A nanobody against a ribosomal L7Ae/L30e/S12e/Gadd45 family protein from Lachnospiraceae bacterium

Target sequence: MNNRFYSLLGICQKSGNLVSGETGVLDSLRHQKAHLVLVSRDASDRTKRLFQNKCNFSQARLILYGEKDAMGKAIGHTPRSSVAVTDKGLADALYKIANEQENGRADR

Starting nanobody, numbered sequentially along the chain: QVQLVESGGGLVQPRGSLRLSCAASGFTFTIIAMSWYRQAPGKEREMVSTILWSNGGTNYSDSVKGRFTISRDNAKNTVYLHMNSLKPEDTAVYYCNAFTLYGDPWGQGTQVTVSS

In silico complex, binder last:
């Protein structure tokens, strides 16, 4: 499957516009650097609730997307359940791509 | 759609310099990032450098860091690869690639040959 979302996630990582892991994502939210938080669908309920709560009080959007293994592979790391994108333009592009994919699949 | 046309390739001596250009046309507002790739005979195509449209951020492969510089001219929708301290190992066809909202078009490539 040619997944443009994961391709763009890789670009974000290589250009220094992505942080990953719970501590990194929380830090980026605290310092108002995160514009998009991505949590994998197979993340724990605790992790999902944590970031839903944190993003409710921030400027960052939250999306649930994909799986830990695919996310980790896309950014050249071990599995990751959460990442934050710290550039608004890249975050907006990721959001648009994810939304287009969901329009073709109703269960997202 | 976005179309890409590379130019500026040629024959150059070792330690020489060359500037490649990639002109983008069409729906250029959809571009998220532009990259240079290269492919030497018998080798896989490899990333050389990327520049982001939103913030101008750049990224380079380890093999070209400190020698090559990617830049863009906003007015011309053109990306440049400034290649310095060229080595025979840099001999390849250089391709421009755009990552857009809707697709990843490639240019047709431009040959760079560094004589040994």
């Amino acid at each position: 499957m040619n997944n443009r979302f994961y391709s763009l996630l890789g670009i974000c990582q290589k250009s220094g516009n992505l942080v990953s892991g719970e501590t990194g994502v929380l830090d980026s939210l605290r310092h108002q650097k995160a514009h998009l938080v991505l949590v994998s669908r197979d993340a724990s309920d605790r992790t999902k609730r944590l970031f839903q709560n944190k993003c409710n009080f921030s400027q960052a959007r939250l999306i649930l997307y994909g799986e830990k293994d695919a996310m980790g592979k896309a950014i050249g790391h071990t599995p990751r359940s959460s990442v934050a994108v710290t550039d608004k333009g890249l975050a907006d592009a990721l959001y648009k791509i994810a939304n287009e994919q969901e329009n073709g699949r109703a269960d997202r | 759609q976005v179309q890409l046309v590379e130019s500026g390739g040629g024959l150059v001596q070792p330690r020489g310099s060359l500037r490649l250009s990639c002109a983008a046309s069409g729906f250029t507002f959809t571009i998220i990032a532009m990259s240079w790739y290269r492919q030497a005979p018998g080798k896989e195509r490899e990333m050389v450098s990327t520049i982001l449209w939103s913030n101008g951020g750049t990224n380079y492969s380890d093999s070209v860091k400190g020698r090559f510089t990617i830049s863009r001219d906003n007015a011309k929708n053109t990306v440049y690869l400034h290649m310095n301290s060229l080595k025979p190992e840099d001999t390849a066809v250089y391709y421009c690639n755009a990552f857009t909202l809707y697709g990843d078009p490639w240019g047709q490539g431009t040959q760079v040959t560094v004589s040994s």

All structures described here, and every gain, loss or lack of change in binding, were computed rather than measured.

1. The first candidate combined F29→G in the nanobody's CDR1 with Y102→R in CDR3 and was predicted to improve binding. Y102 had only grazed target R4 and E100, whereas the arginine formed a salt bridge with E100. Position 29 made no lasting contact as either residue. The new charge pair was a plausible cause, although the mutations were not tested separately. This candidate became the reference, the best design so far and the basis for further mutations.

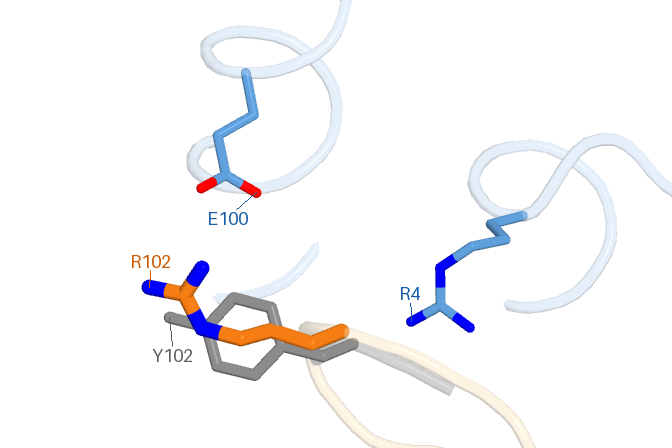
Y102→R beside target R4 and E100, with the old side chain in gray, the new one in orange and target residues in blue. The close-ups each come from a single predicted structure, whose polar contacts are dashed; a bond that most other predictions lack is treated as absent in the text.

2. Together, S54→D in CDR2 and D104→E in CDR3 were expected to reduce affinity. S54 had hydrogen-bonded to target D87, but the aspartate did not, perhaps because like charges repel. The longer glutamate at 104 lost the salt bridge to target R4, and the nanobody's N55 also let go of target N17. Either mutation could have been responsible, and neither was kept.

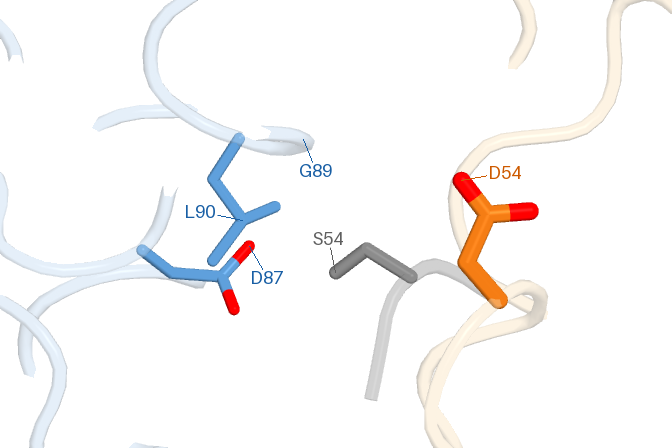
S54→D with target D87, G89 and L90.

3. Pairing N55→H in CDR2 with D104→E was predicted to impair binding. Histidine preserved the hydrogen bond to target D87 but not the one to N17, and E104 only brushed target R4. Retaining the negative charge had again failed to preserve the salt bridge, which suggested that side-chain length mattered. The reference stood.

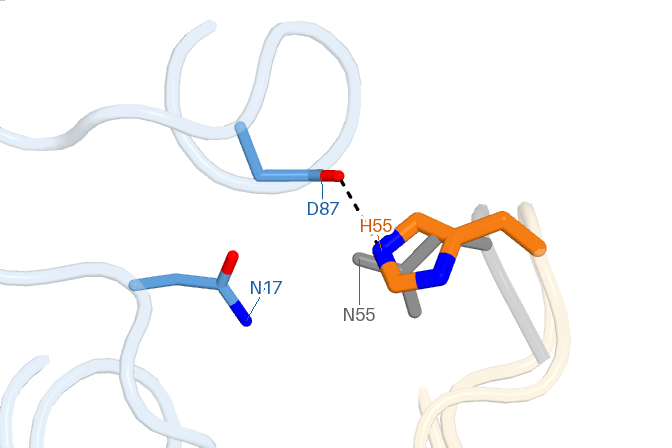
N55→H with target N17 and D87.

4. With T100→Y in CDR3, the nanobody was much less likely to bind, by the model. T100 had hydrogen-bonded to target R4 through its backbone. The tyrosine variant could not be placed reliably on the target, so its contacts offered no explanation. It was discarded.

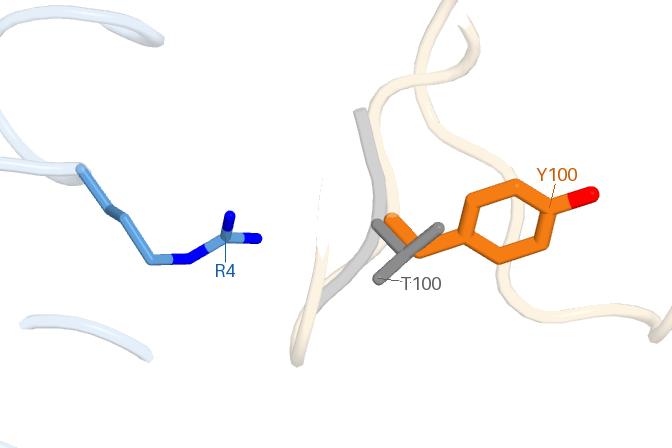
T100→Y near target R4.

5. The combination of I32→V in CDR1 and L101→Q in CDR3 was expected to hurt binding. I32 had rested against target L8 and A93, and the shorter valine reached only A93. Glutamine retained the backbone hydrogen bond of L101 to target R4 and its packing against K96, but lost A93. Both mutations thinned the nonpolar contact, a likely reason for the decline, and the bond from nanobody N55 to target N17 also disappeared. Neither was adopted.

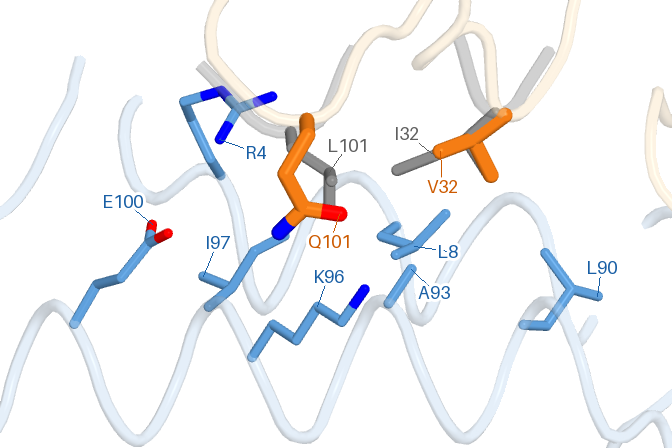
L101→Q and I32→V among target R4, L8, A93 and K96.

6. F99→D in CDR3 was predicted to impair binding severely. The phenylalanine had lain against target R4, S7, L8, I11 and I97, and without it the model found no dependable binding arrangement. A small, charged side chain would probably leave this largely hydrophobic patch uncovered and be costly to bury. F99 stayed.

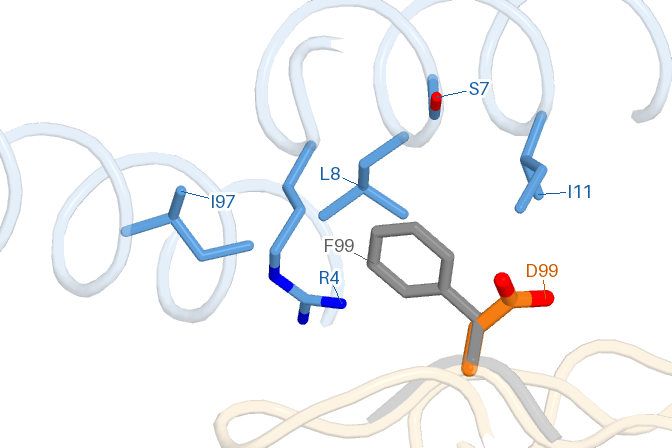
F99→D, laid onto the earlier design's pose, with target R4, S7, L8, I11 and I97.

7. N59→F in CDR2 was expected to enhance affinity greatly. In the reference, the asparagine had scarcely reached target K14, while the phenylalanine packed against both K14 and S15. Lysine has a long hydrocarbon stem beneath its charged tip, and a broad ring probably covered that surface better than a short amide could. This candidate became the reference.

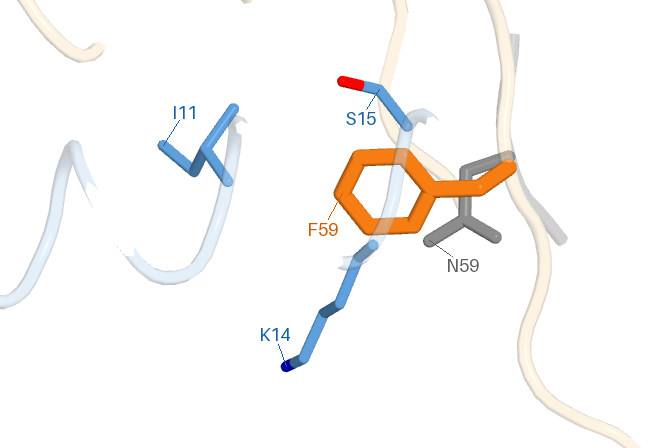
N59→F with target I11, K14 and S15.

8. G57→H, also in CDR2, made the nanobody far less likely to bind, by the model. The glycine had no persistent contact, and the histidine merely skimmed target S15 and N17, too little to explain so large a loss. The loop may have needed a backbone shape that glycine adopts easily, or lacked room for a ring. Glycine was retained.

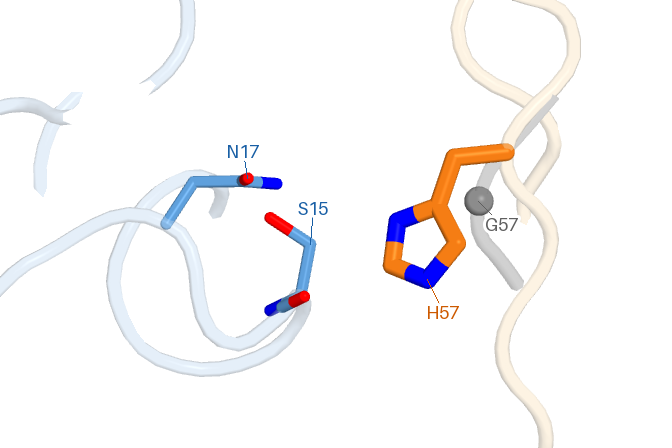
G57→H near target S15 and N17.

9. Shortening a CDR2 side chain with L52→V was predicted to improve binding. Leucine had leaned on target S15, whereas valine packed against target L90. Nanobody A33 gained contact with target I11 and nanobody N55 settled against target D87, although F59 drew away from target S15. The compact, branched side chain may have let the surfaces sit closer together. V52 was carried forward in the new reference.

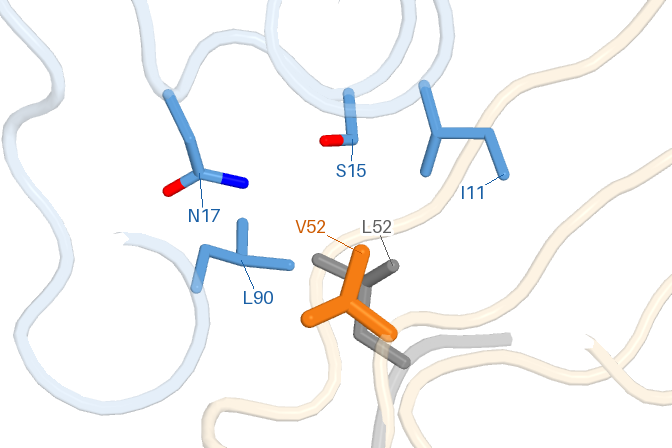
L52→V with target I11, S15, N17 and L90.

10. V52→A with L101→K was expected to reduce affinity sharply. Alanine made only glancing contact with target L90, S15 and N17. Lysine lost the backbone hydrogen bond to target R4 and the packing against A93 and K96, possibly because both R4 and K96 share its positive charge. The damage could not be divided between the two sites, and the candidate was dropped.

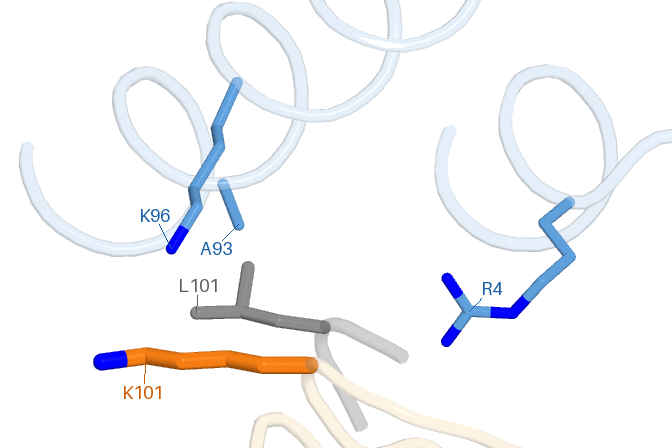
L101→K with target R4, A93 and K96.

11. A candidate carrying A33→R in CDR1 and G103→W in CDR3 was less likely to bind, by the model. Arginine packed against target I11 as alanine had, and tryptophan, like glycine, hardly met target R4. Target I97 exchanged its contact with nanobody F99 for one with L101. These shifts did not clearly explain the result, though the added bulk may have disturbed the fit. The reference was unchanged.

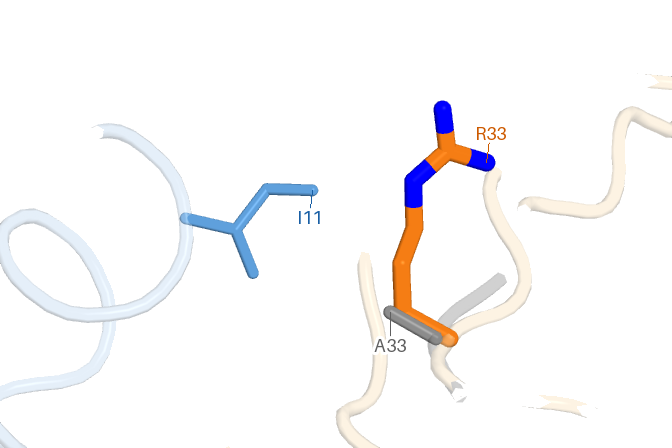
A33→R beside target I11.

12. T58→N in CDR2 together with T100→Y left predicted affinity about the same. Position 58 remained at the fringe of target K14 and S15, and Y100 kept the backbone hydrogen bond to target R4. Elsewhere, F59 gained packing on target I11 and S15, while N55, F99 and L101 each lost some. Tyrosine was thus tolerated here, unlike in candidate 4. The accompanying N58, or the F59 and V52 acquired since, might have made the difference. Neither mutation was kept.

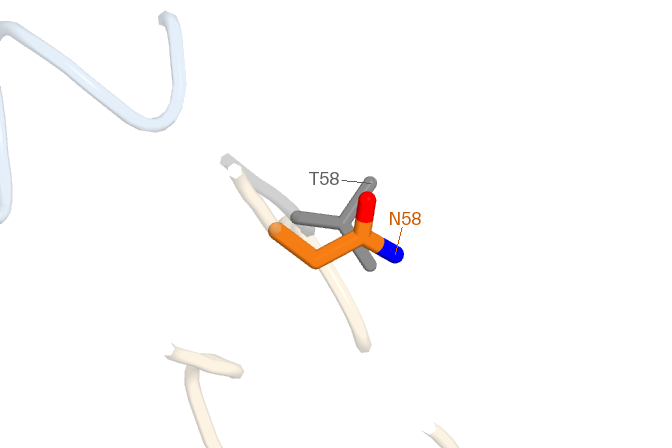
T58→N, with no target residue close enough to be drawn.

13. On its own, N55→S was predicted to impair binding. Asparagine had hydrogen-bonded to target N17 and D87 and also packed against D87, whereas serine kept only the bond to D87. Histidine had lost N17 as well, so the amide's reach and geometry appeared well suited to bridging these target loop residues. N55 remained.

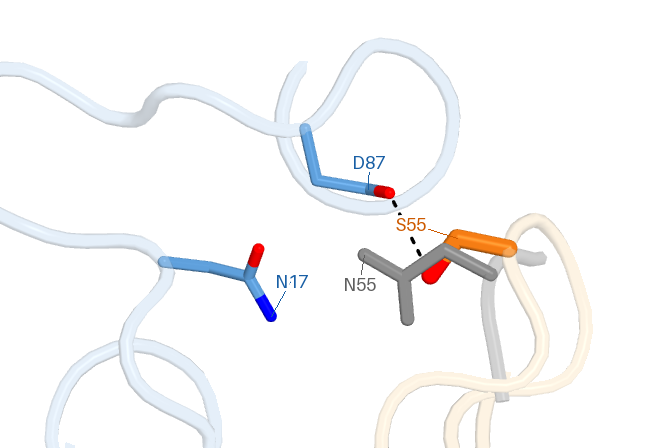
N55→S with target N17 and D87.

14. The CDR3 pair T100→S and L101→D was expected to hurt binding. Serine maintained the backbone hydrogen bond to target R4, but aspartate lost the leucine's hold on target R4, A93 and K96. This pointed to position 101, without isolating it. Even a charge complementary to R4 and K96 did not appear to replace nonpolar packing, and the candidate was set aside.

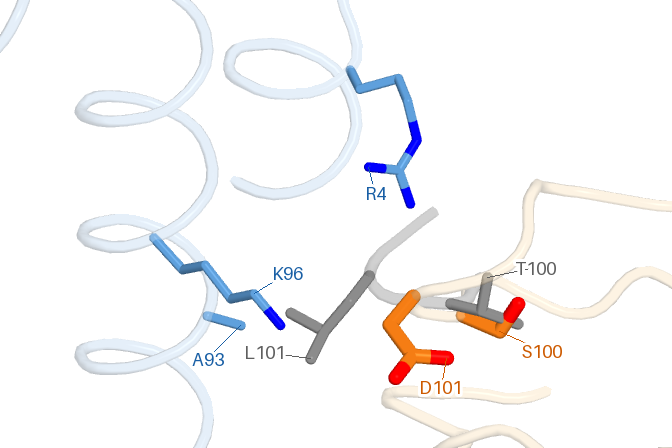
L101→D and T100→S with target R4, A93 and K96.

15. F99→W with R102→Q was expected to leave affinity essentially unchanged. Tryptophan still packed against target R4, L8 and I97, traded I11 for A93, and hydrogen-bonded to S7 and the backbone of R4. R102 had by now lost its salt bridge to target E100 and, like the glutamine, only grazed target R4, so its charge seemed dispensable in this setting. The reference was retained.

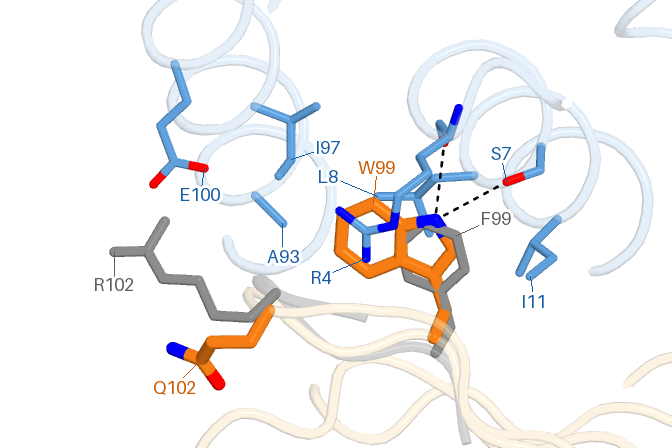
F99→W and R102→Q among target R4, S7, L8, I11, A93, I97 and E100.

16. With F99→Y, the nanobody was about as likely to bind as the reference, by the model. Tyrosine reproduced the packing against target R4, L8, I11 and I97 and added a hydrogen bond to the backbone of R4. The ring seemed to be what mattered, with the new bond perhaps only repaying the cost of taking a hydroxyl out of water. The mutation was not adopted.

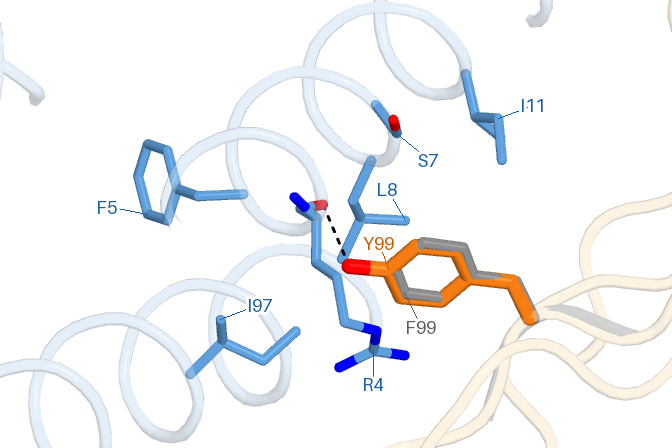
F99→Y with target R4, L8, I11 and I97.

17. G103→D in CDR3 had no clear effect on predicted binding. Glycine had been only in marginal contact with target R4, and the aspartate hydrogen-bonded to it through the backbone. R4 was already engaged by nanobody T100, L101 and D104, so another partner may have added little. The reference stood.

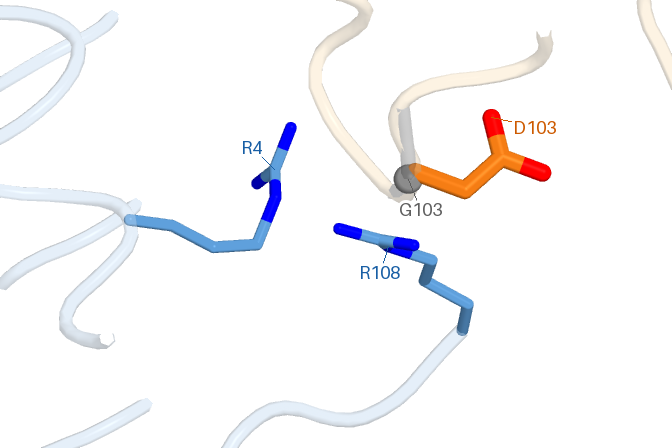
G103→D with target R4 and R108.

The best design overall was candidate 9, which carried F29→G, L52→V, N59→F and Y102→R and was predicted to bind far better than the starting nanobody, with a confidently modelled interface.

Final sequence: QVQLVESGGGLVQPRGSLRLSCAASGFTGTIIAMSWYRQAPGKEREMVSTIVWSNGGTFYSDSVKGRFTISRDNAKNTVYLHMNSLKPEDTAVYYCNAFTLRGDPWGQGTQVTVSS

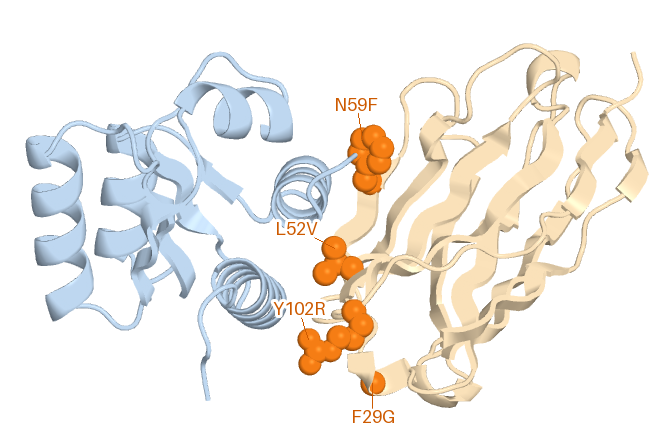
The final complex, with the target in pale blue, the nanobody in pale orange and the side chains that differ from the start as orange spheres.

The predictions favored a binder that covered the target's helical, largely nonpolar surface with well-fitted hydrophobic side chains. An aromatic ring at nanobody position 99 lay over target L8, I11 and I97, and phenylalanine, tyrosine and tryptophan all appeared acceptable there. Around it, nanobody I32 met target L8 and A93, A33 met I11, and L101 met A93 and K96. The clearest gains from single mutations came from phenylalanine at 59, against target K14, and a compact valine at 52, against target L90.

The favored polar contacts depended on geometry. Nanobody S54 hydrogen-bonded to target D87, and N55 bridged D87 and N17. Target R4 was held by the backbone of nanobody positions 100 and 101 and by a salt bridge from the short acidic side chain of D104. Extra hydrogen bonds to R4 brought no predicted benefit.

The predictions argued against aspartate at nanobody position 99, histidine in place of G57 and serine at 55. Tyrosine at 100 was risky and depended on its context. With less certainty, because the mutations came in pairs, they also disfavored polar or charged replacements for L101, an acid at 54, histidine at 55, glutamate at 104, trimming I32 or V52, and added bulk at 33 and 103.